# Substitutions in a minibinder against a YbhB/YbcL family protein

The target was a YbhB/YbcL family Raf kinase inhibitor-like protein from Thermococcus.

Target sequence: MDLEIGSVFHNGEYIPVEFTCDGENVNPPIFIGHIDPEVKSLVIIMDDPDAPGGTFTHWIAWNIPPLGEIPKGVPKQPEVDAPVHVIQGRNDFGMVGYGGPCPPRGHGIHHYHFKVYGLDTTLNLRPGSGRRELEEAMKGHVVQWGELVGLYRRD

Starting binder sequence: MSKFSKRVRKALLIMAMARAQAGDKEAAKVYREALESDDEAKLEEAEEYFGIDEDEFEEKIDRELR

The predicted pose of the binder on its target:
Amino acid sequence: MDLEIGSVFHNGEYIPVEFTCDGENVNPPIFIGHIDPEVKSLVIIMDDPDAPGGTFTHWIAWNIPPLGEIPKGVPKQPEVDAPVHVIQGRNDFGMVGYGGPCPPRGHGIHHYHFKVYGLDTTLNLRPGSGRRELEEAMKGHVVQWGELVGLYRRD
Amino acid sequence: MSKFSKRVRKALLIMAMARAQAGDKEAAKVYREALESDDEAKLEEAEEYFGIDEDEFEEKIDRELR
């Protein structure tokens, strides 16, 4: 991993309630450091490997400008023009855009991985596509990546 | 137009998201269909699916929003 990924919480800390189902259910700001000048676009995939049914995908987005930040609260639309130009896909809730942590009460701490990939191209992938299609389109184009892990639990 | 108050819609969303993450991915579909539909049958289906009883409705919603 050679991208440095940060937010308003440190790696291994709890995700503030604002970014979860118990709060505003909006994405946190994502700060991306050490982006190679050759990177043409970013992809983010957020998932929870601790979910009882297997890895649960919370957020997929691509063609993100290779800037140092994905702003908080990206609109939940397949194609977004502001505050940044980004294409978003379907998460495992069946919705487009970010779906925040919402682990079942009493299941303990879940680990939420915000994975960011630097690509040497933009992707010609239909807005609203699923994770499988995104991962297929990314093959051969990933030149950097990094992750941030946040924690959440509900009692 | 909306059959549910903002508060009730938030609680239903929380219930659907939690159940989906617990492996019940049908919960998200039931939620979306109820909130996007004028179909009374879809509204009744959602109420039954999430266990919304008129006598316990407010108490269940309060518990989810704590």

All structures and binding outcomes below were predicted by modelling the interface, and none was measured.

## The first helix and the target loops

The first variant changed binder leucine 13 to phenylalanine, isoleucine 14 to glutamine and glutamate 64 to phenylalanine. In the starting design, the initial baseline, Leu13 lay against target Met95, Ile14 against target Cys21, and Glu64 formed salt bridges with target Arg105 and Arg154. With these substitutions, binding was expected to decrease sharply relative to the baseline. No reliable bound arrangement emerged. Losing the salt bridges may have contributed, but the three effects could not be separated.

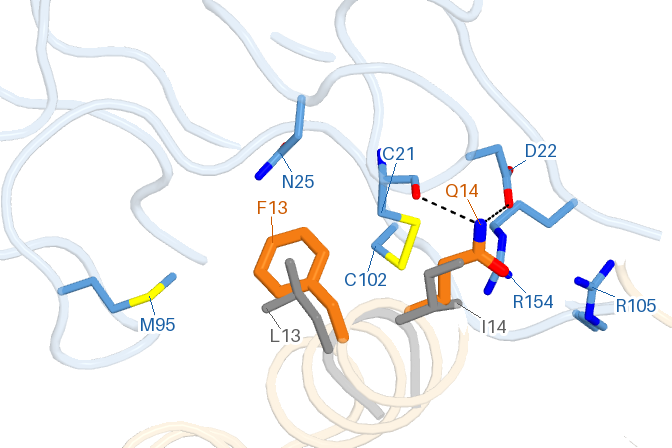
Isoleucine 14 to glutamine and leucine 13 to phenylalanine near target Cys21 and Met95, with old side chains gray, new ones orange and target residues blue. In every panel, a dashed line is a polar contact in that particular model; the text follows the consensus of the predictions, so the two can differ.

Binder glutamine 21 was changed to arginine and alanine 22 to methionine. Gln21 had touched target Phe56, His58, Phe93 and Cys102, hydrogen-bonding to the Cys102 backbone, while Ala22 rested on target Pro104. This variant was predicted to bind far less strongly. Its placement was uncertain, although either longer side chain could have crowded the site.

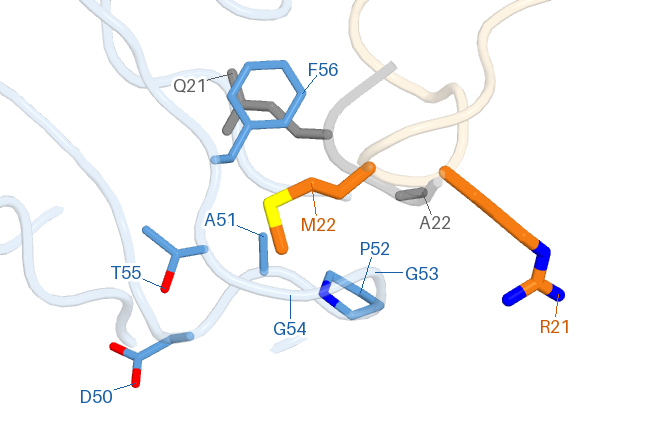
Glutamine 21 to arginine and alanine 22 to methionine, overlaid on the baseline pose near target Ala51, Pro52 and Phe56.

Binder methionine 17, nestled among target Cys21, Asn25, Phe93, Gly99, Gly100 and Cys102, was changed to phenylalanine. The predicted affinity declined, and the new contacts could not be assigned with confidence. A rigid ring may fit this hollow less well than flexible methionine, even though both are hydrophobic.

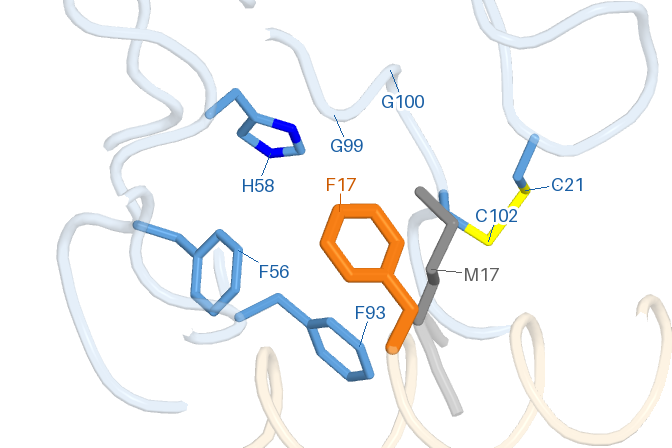
Methionine 17 to phenylalanine among target Cys21, Phe93, Gly99, Gly100 and Cys102.

Binder alanine 18, which only grazed target Cys102, Pro104 and Arg154, was changed to glycine. The prediction indicated little or no effect on affinity, and the substitution was not kept. Gly18 made no persistent contact, and binder Ala22 and Lys25 lost their packing against target Pro104 and Phe56, respectively. The alanine methyl group apparently contributed little.

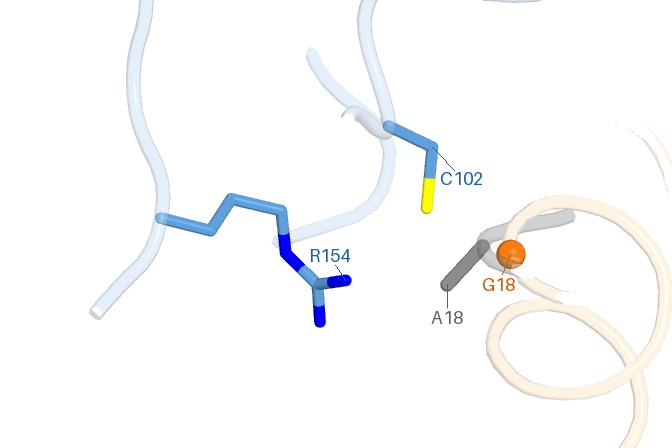
Alanine 18 to glycine beside target Cys102 and Arg154.

## The third helix and the central contacts

Binder glutamate 47, a third-helix residue without lasting target contact, was changed to lysine. For binding the target, this was predicted to be highly beneficial, and the variant became the baseline. Lys47 made no lasting contact either. Binder Gln21 gained packing against target Pro103, while binder Lys25 and Ala28 lost theirs against target Phe56 and Phe93, respectively. These shifts did not readily explain so large a gain, which may have reflected altered overall charge or helix arrangement.

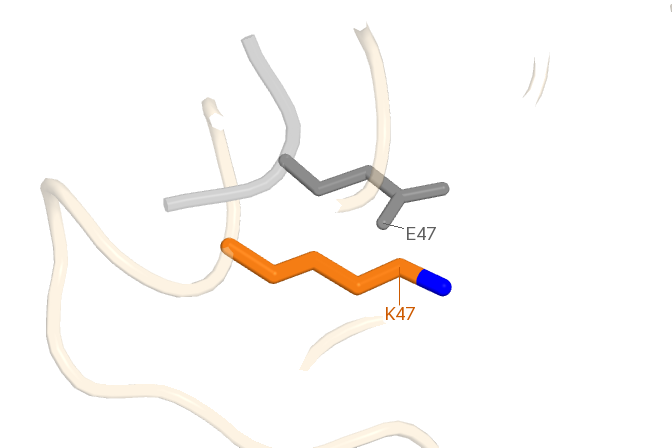
Glutamate 47 to lysine, with no target residue close enough to be drawn.

The next variant changed binder alanine 20 to leucine, alanine 22 to isoleucine and arginine 32 to alanine. Ala20 had lain against target Phe56 and Phe93, Ala22 against target Pro104, and Arg32 had brushed target Phe93. The computed verdict was a severely impaired binder. No dependable complex was obtained. Branched side chains may have lacked room where the alanines approached the target, though the loss of Arg32 could also have mattered.

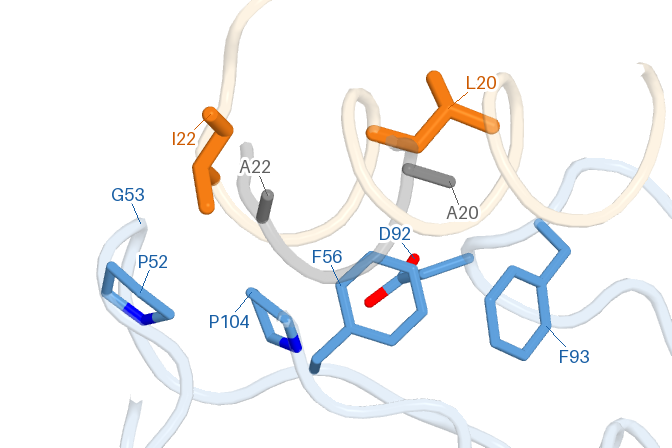
Alanine 20 to leucine and alanine 22 to isoleucine near target Phe56, Phe93 and Pro104.

Binder alanine 20 was changed to proline and glutamate 64 to asparagine, altering the residues that met target Phe56 and Phe93 and target Arg105 and Arg154, respectively. Binding was expected to fall far below that of the baseline. The binder could not be placed reliably. Proline tends to disrupt helices and neutral asparagine cannot form salt bridges, so either was a plausible cause.

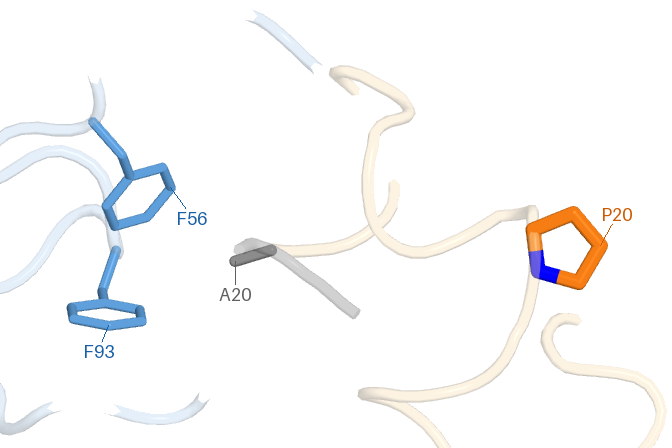
Alanine 20 to proline, overlaid on the baseline pose beside target Phe56 and Phe93.

Another variant changed binder isoleucine 14 to lysine, methionine 17 to asparagine and glutamine 21 to methionine. Ile14 had touched target Cys21, Met17 had filled the adjoining hollow, and Gln21 in this baseline hydrogen-bonded to target Asp48, Tyr112 and the Cys102 backbone. The variant was predicted to bind much less strongly. Lys14 formed a salt bridge with target Asp22 but approached the like charges of target Arg105 and Arg154. Asn17 reached only target Phe93 and Cys102, Met21 packed broadly without hydrogen bonds, and binder Lys10 lost its bonds to the target backbone. The new contacts presumably could not offset these combined costs.

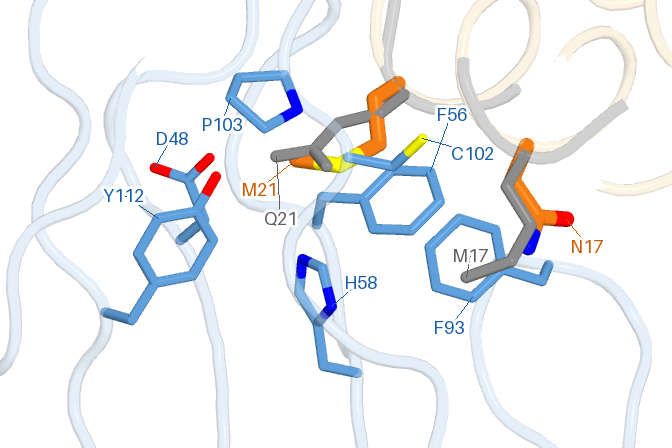
Glutamine 21 to methionine and methionine 17 to asparagine near target Asp48, Phe93, Cys102 and Tyr112.

## The target arginines and neighbouring surfaces

Binder glutamate 64, the partner of target Arg105 and Arg154, was changed to aspartate. The modelled affinity declined steeply, leaving no trustworthy picture of the contacts. Because aspartate keeps the charge but is one methylene shorter, the result suggested that reach mattered here.

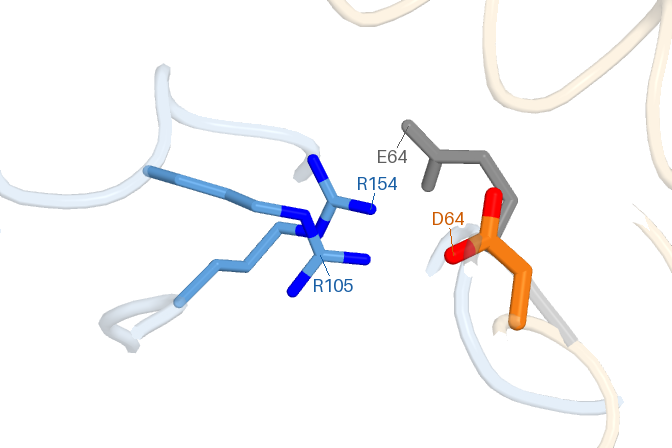
Glutamate 64 to aspartate with target Arg105 and Arg154.

Binder alanine 20 was then changed to phenylalanine, glutamine 21 to isoleucine and glutamate 64 to proline. The original residues had supplied, respectively, packing against target Phe56 and Phe93, hydrogen bonds around target Asp48, and salt bridges to the target arginines. The prediction flagged a large affinity loss. The bound geometry was unresolved, and added bulk, lost hydrogen bonds and lost charge were all possible reasons.

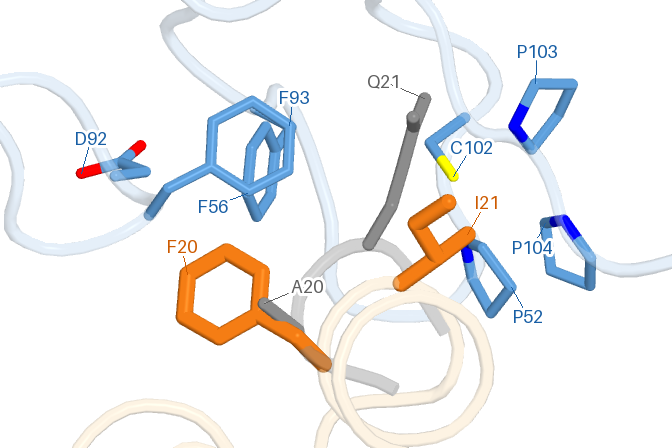
Glutamine 21 to isoleucine and alanine 20 to phenylalanine, overlaid on the baseline pose near target Phe56, Phe93 and Cys102.

Binder lysine 10 was changed to glycine and alanine 22 to leucine. Lys10 had hydrogen-bonded to the backbone of target Cys21 and Gly23, and Ala22 had touched target Pro104. As far as binding went, the pair was predicted to be strongly detrimental. No convincing arrangement was found. Glycine cannot replace the lysine's side-chain bonds, and leucine may have been too large.

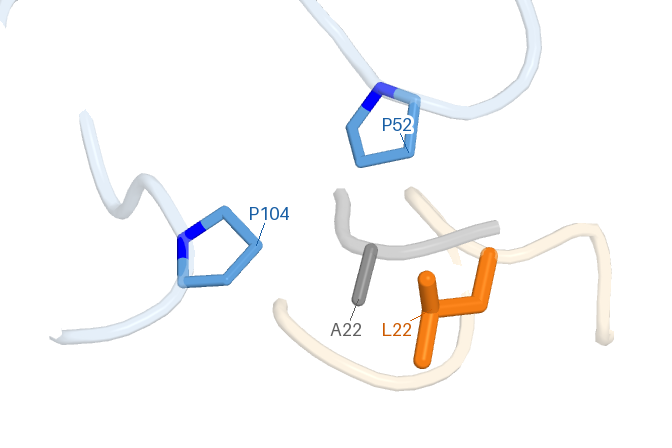
Alanine 22 to leucine near target Pro52 and Pro104.

## The interface rim and the polar pocket

One variant changed binder alanine 11 to glycine, alanine 18 to serine and arginine 19 to tyrosine. Ala18 had lightly touched target Cys102 and Arg154, while the others had no consistent contact. The computed verdict was an improved binder, and all three substitutions entered the baseline. Ser18 also skimmed target Pro103 and Pro104, Gly11 and Tyr19 remained unengaged, and binder Gln21 gained packing against target His58. The helix may have settled more favorably, but no single substitution could be credited.

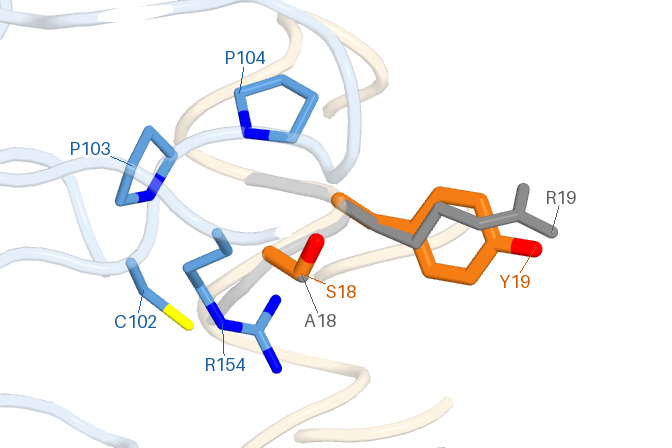
Alanine 18 to serine and arginine 19 to tyrosine with target Cys102, Pro103, Pro104 and Arg154.

Binder serine 18 was changed to tyrosine and arginine 66 to lysine. Ser18 had made only those glancing contacts, and the terminal Arg66 had no stable target partner. With both substitutions, binding was expected to decrease greatly. Tyr18 lay against target Pro104, but binder Gln21 lost its hydrogen bond to target Asp48 and its packing against target His58 and Pro103. Since Lys66 stayed out of contact, the likelier explanation was that the bulky ring displaced Gln21 within its pocket.

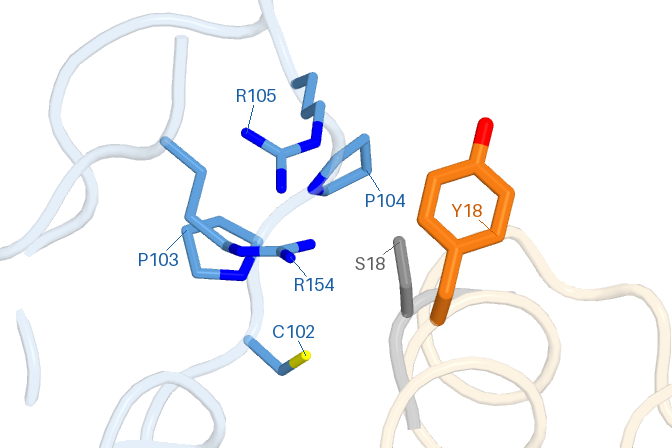
Serine 18 to tyrosine beside target Cys102, Pro103 and Pro104.

Binder isoleucine 14 was changed to leucine and glutamine 21 to glutamate. Ile14 had rested on target Cys21, and Gln21 had hydrogen-bonded to target Asp48, His58, Tyr112 and the Cys102 backbone. The variant was predicted to bind about as strongly as the baseline and was not retained. Leu14 preserved the packing. Glu21 kept the hydrogen bonds except that to Asp48, now a nearby like charge. A new hydrogen bond from binder Ser18 to target Arg154 may have helped balance the repulsion.

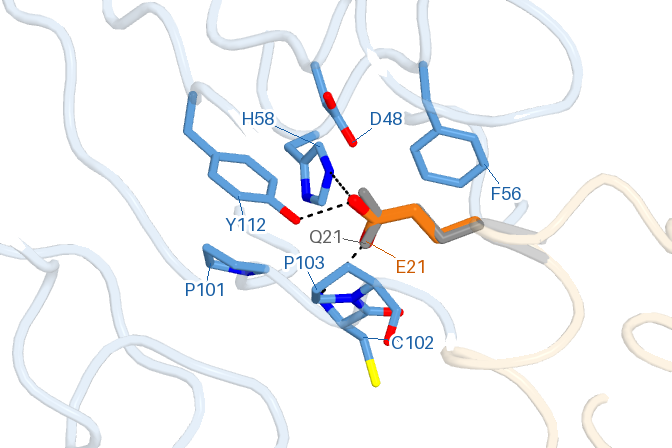
Glutamine 21 to glutamate among target Asp48, His58, Cys102 and Tyr112.

## The supporting helices and the main binding face

Binder alanine 28, in the second helix, was changed to glycine, and lysine 60, in the fourth, to asparagine. Neither had a sustained target contact in the baseline. The predicted affinity improved, and both substitutions were carried forward. Neither new residue engaged the target, but binder Lys25 gained packing and a salt bridge with target Asp92. Binder Gln21 lost its packing against target His58, and binder Glu64 a backbone hydrogen bond to target Arg105. The benefit seemed indirect, perhaps arising from a shift of the second helix.

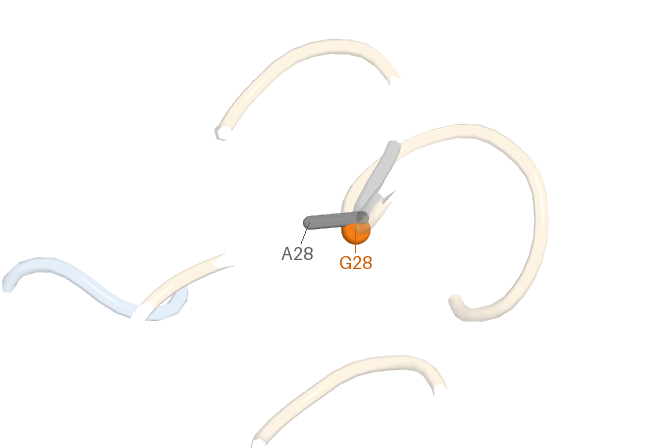
Alanine 28 to glycine, with no target residue near enough to be shown.

Binder leucine 13 was changed to lysine, methionine 17 to tyrosine and lysine 25 to alanine. Leu13 had touched target Met95, Met17 had occupied the hollow by target Gly99 and Gly100, and Lys25 had engaged target Phe56 and Asp92. The prediction pointed to a large loss of affinity. Lys13 and Ala25 had no lasting contacts, and Tyr17 met target Cys21, Phe93, Met95 and Cys102 but missed Asn25 and both glycines. New backbone hydrogen bonds from binder Arg63 and Glu64 to the target arginines apparently did not compensate.

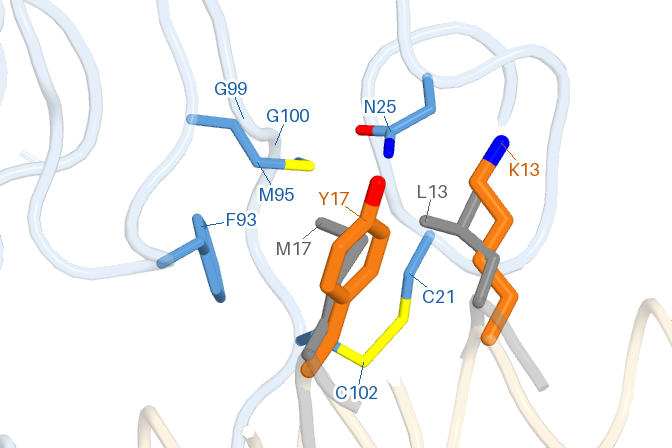
Methionine 17 to tyrosine and leucine 13 to lysine near target Cys21, Phe93, Met95 and Cys102.

Binder isoleucine 14, adjacent to target Cys21, was changed to arginine, and glutamine 21, hydrogen-bonded in the pocket around target Asp48, to tyrosine. For binding, the pair was predicted to be detrimental. Arg14 formed a salt bridge with target Asp22 and bonded to the nearby backbone, while Tyr21 packed extensively and hydrogen-bonded to target Asp48, His58 and Tyr112. However, the bond to the target Cys102 backbone disappeared, as did binder Lys10's hydrogen bonds and binder Ala22's packing. These losses may have outweighed the additions.

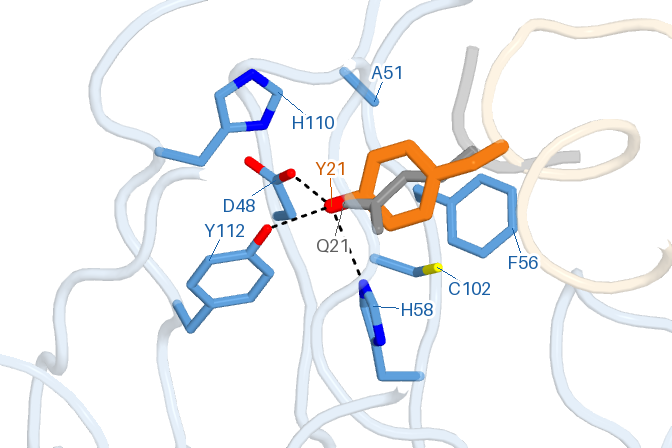
Glutamine 21 to tyrosine among target Asp48, Phe56, His58 and Tyr112.

## The interface as a whole

The best design combined alanine 11 to glycine, alanine 18 to serine, arginine 19 to tyrosine, alanine 28 to glycine, glutamate 47 to lysine and lysine 60 to asparagine. It was predicted to bind far better than the starting design, with a confidently modelled interface.

Final binder sequence: MSKFSKRVRKGLLIMAMSYAQAGDKEAGKVYREALESDDEAKLEEAKEYFGIDEDEFEENIDRELR

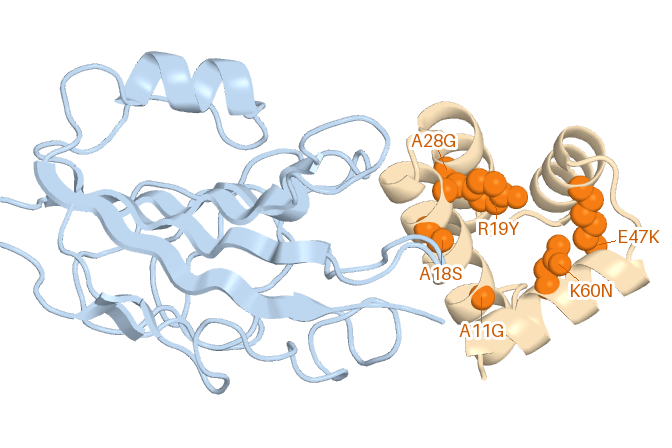
The final complex, with the target pale blue, the binder pale orange and side chains that differ from the start as orange spheres.

The predictions favored keeping the central contacts, with gains coming from peripheral positions, most clearly binder Lys47. The first helix carried most of the interface: Lys10 bonded to the target backbone, aliphatic residues at 13 and 14 covered target Met95 and Cys21, and flexible Met17 filled the hollow by target Gly99 and Gly100. Position 21 suited a side chain able to hydrogen-bond to both the polar pocket and the target Cys102 backbone, namely glutamine or, alongside Leu14, glutamate. Small residues were favored at 18, 20 and 22. Elsewhere, binder Lys25 paired with target Asp92, binder Arg32 bonded to the target Phe93 backbone, and position 64 appeared to need glutamate's reach toward target Arg105 and Arg154.

The predictions argued directly against phenylalanine at binder position 17 and aspartate at 64. On the weaker evidence of combined substitutions, they also disfavored bulk at 18, 20 or 22, proline in the contact helices, and positive charge at 14, which coincided with the loss of Lys10's hydrogen bonds.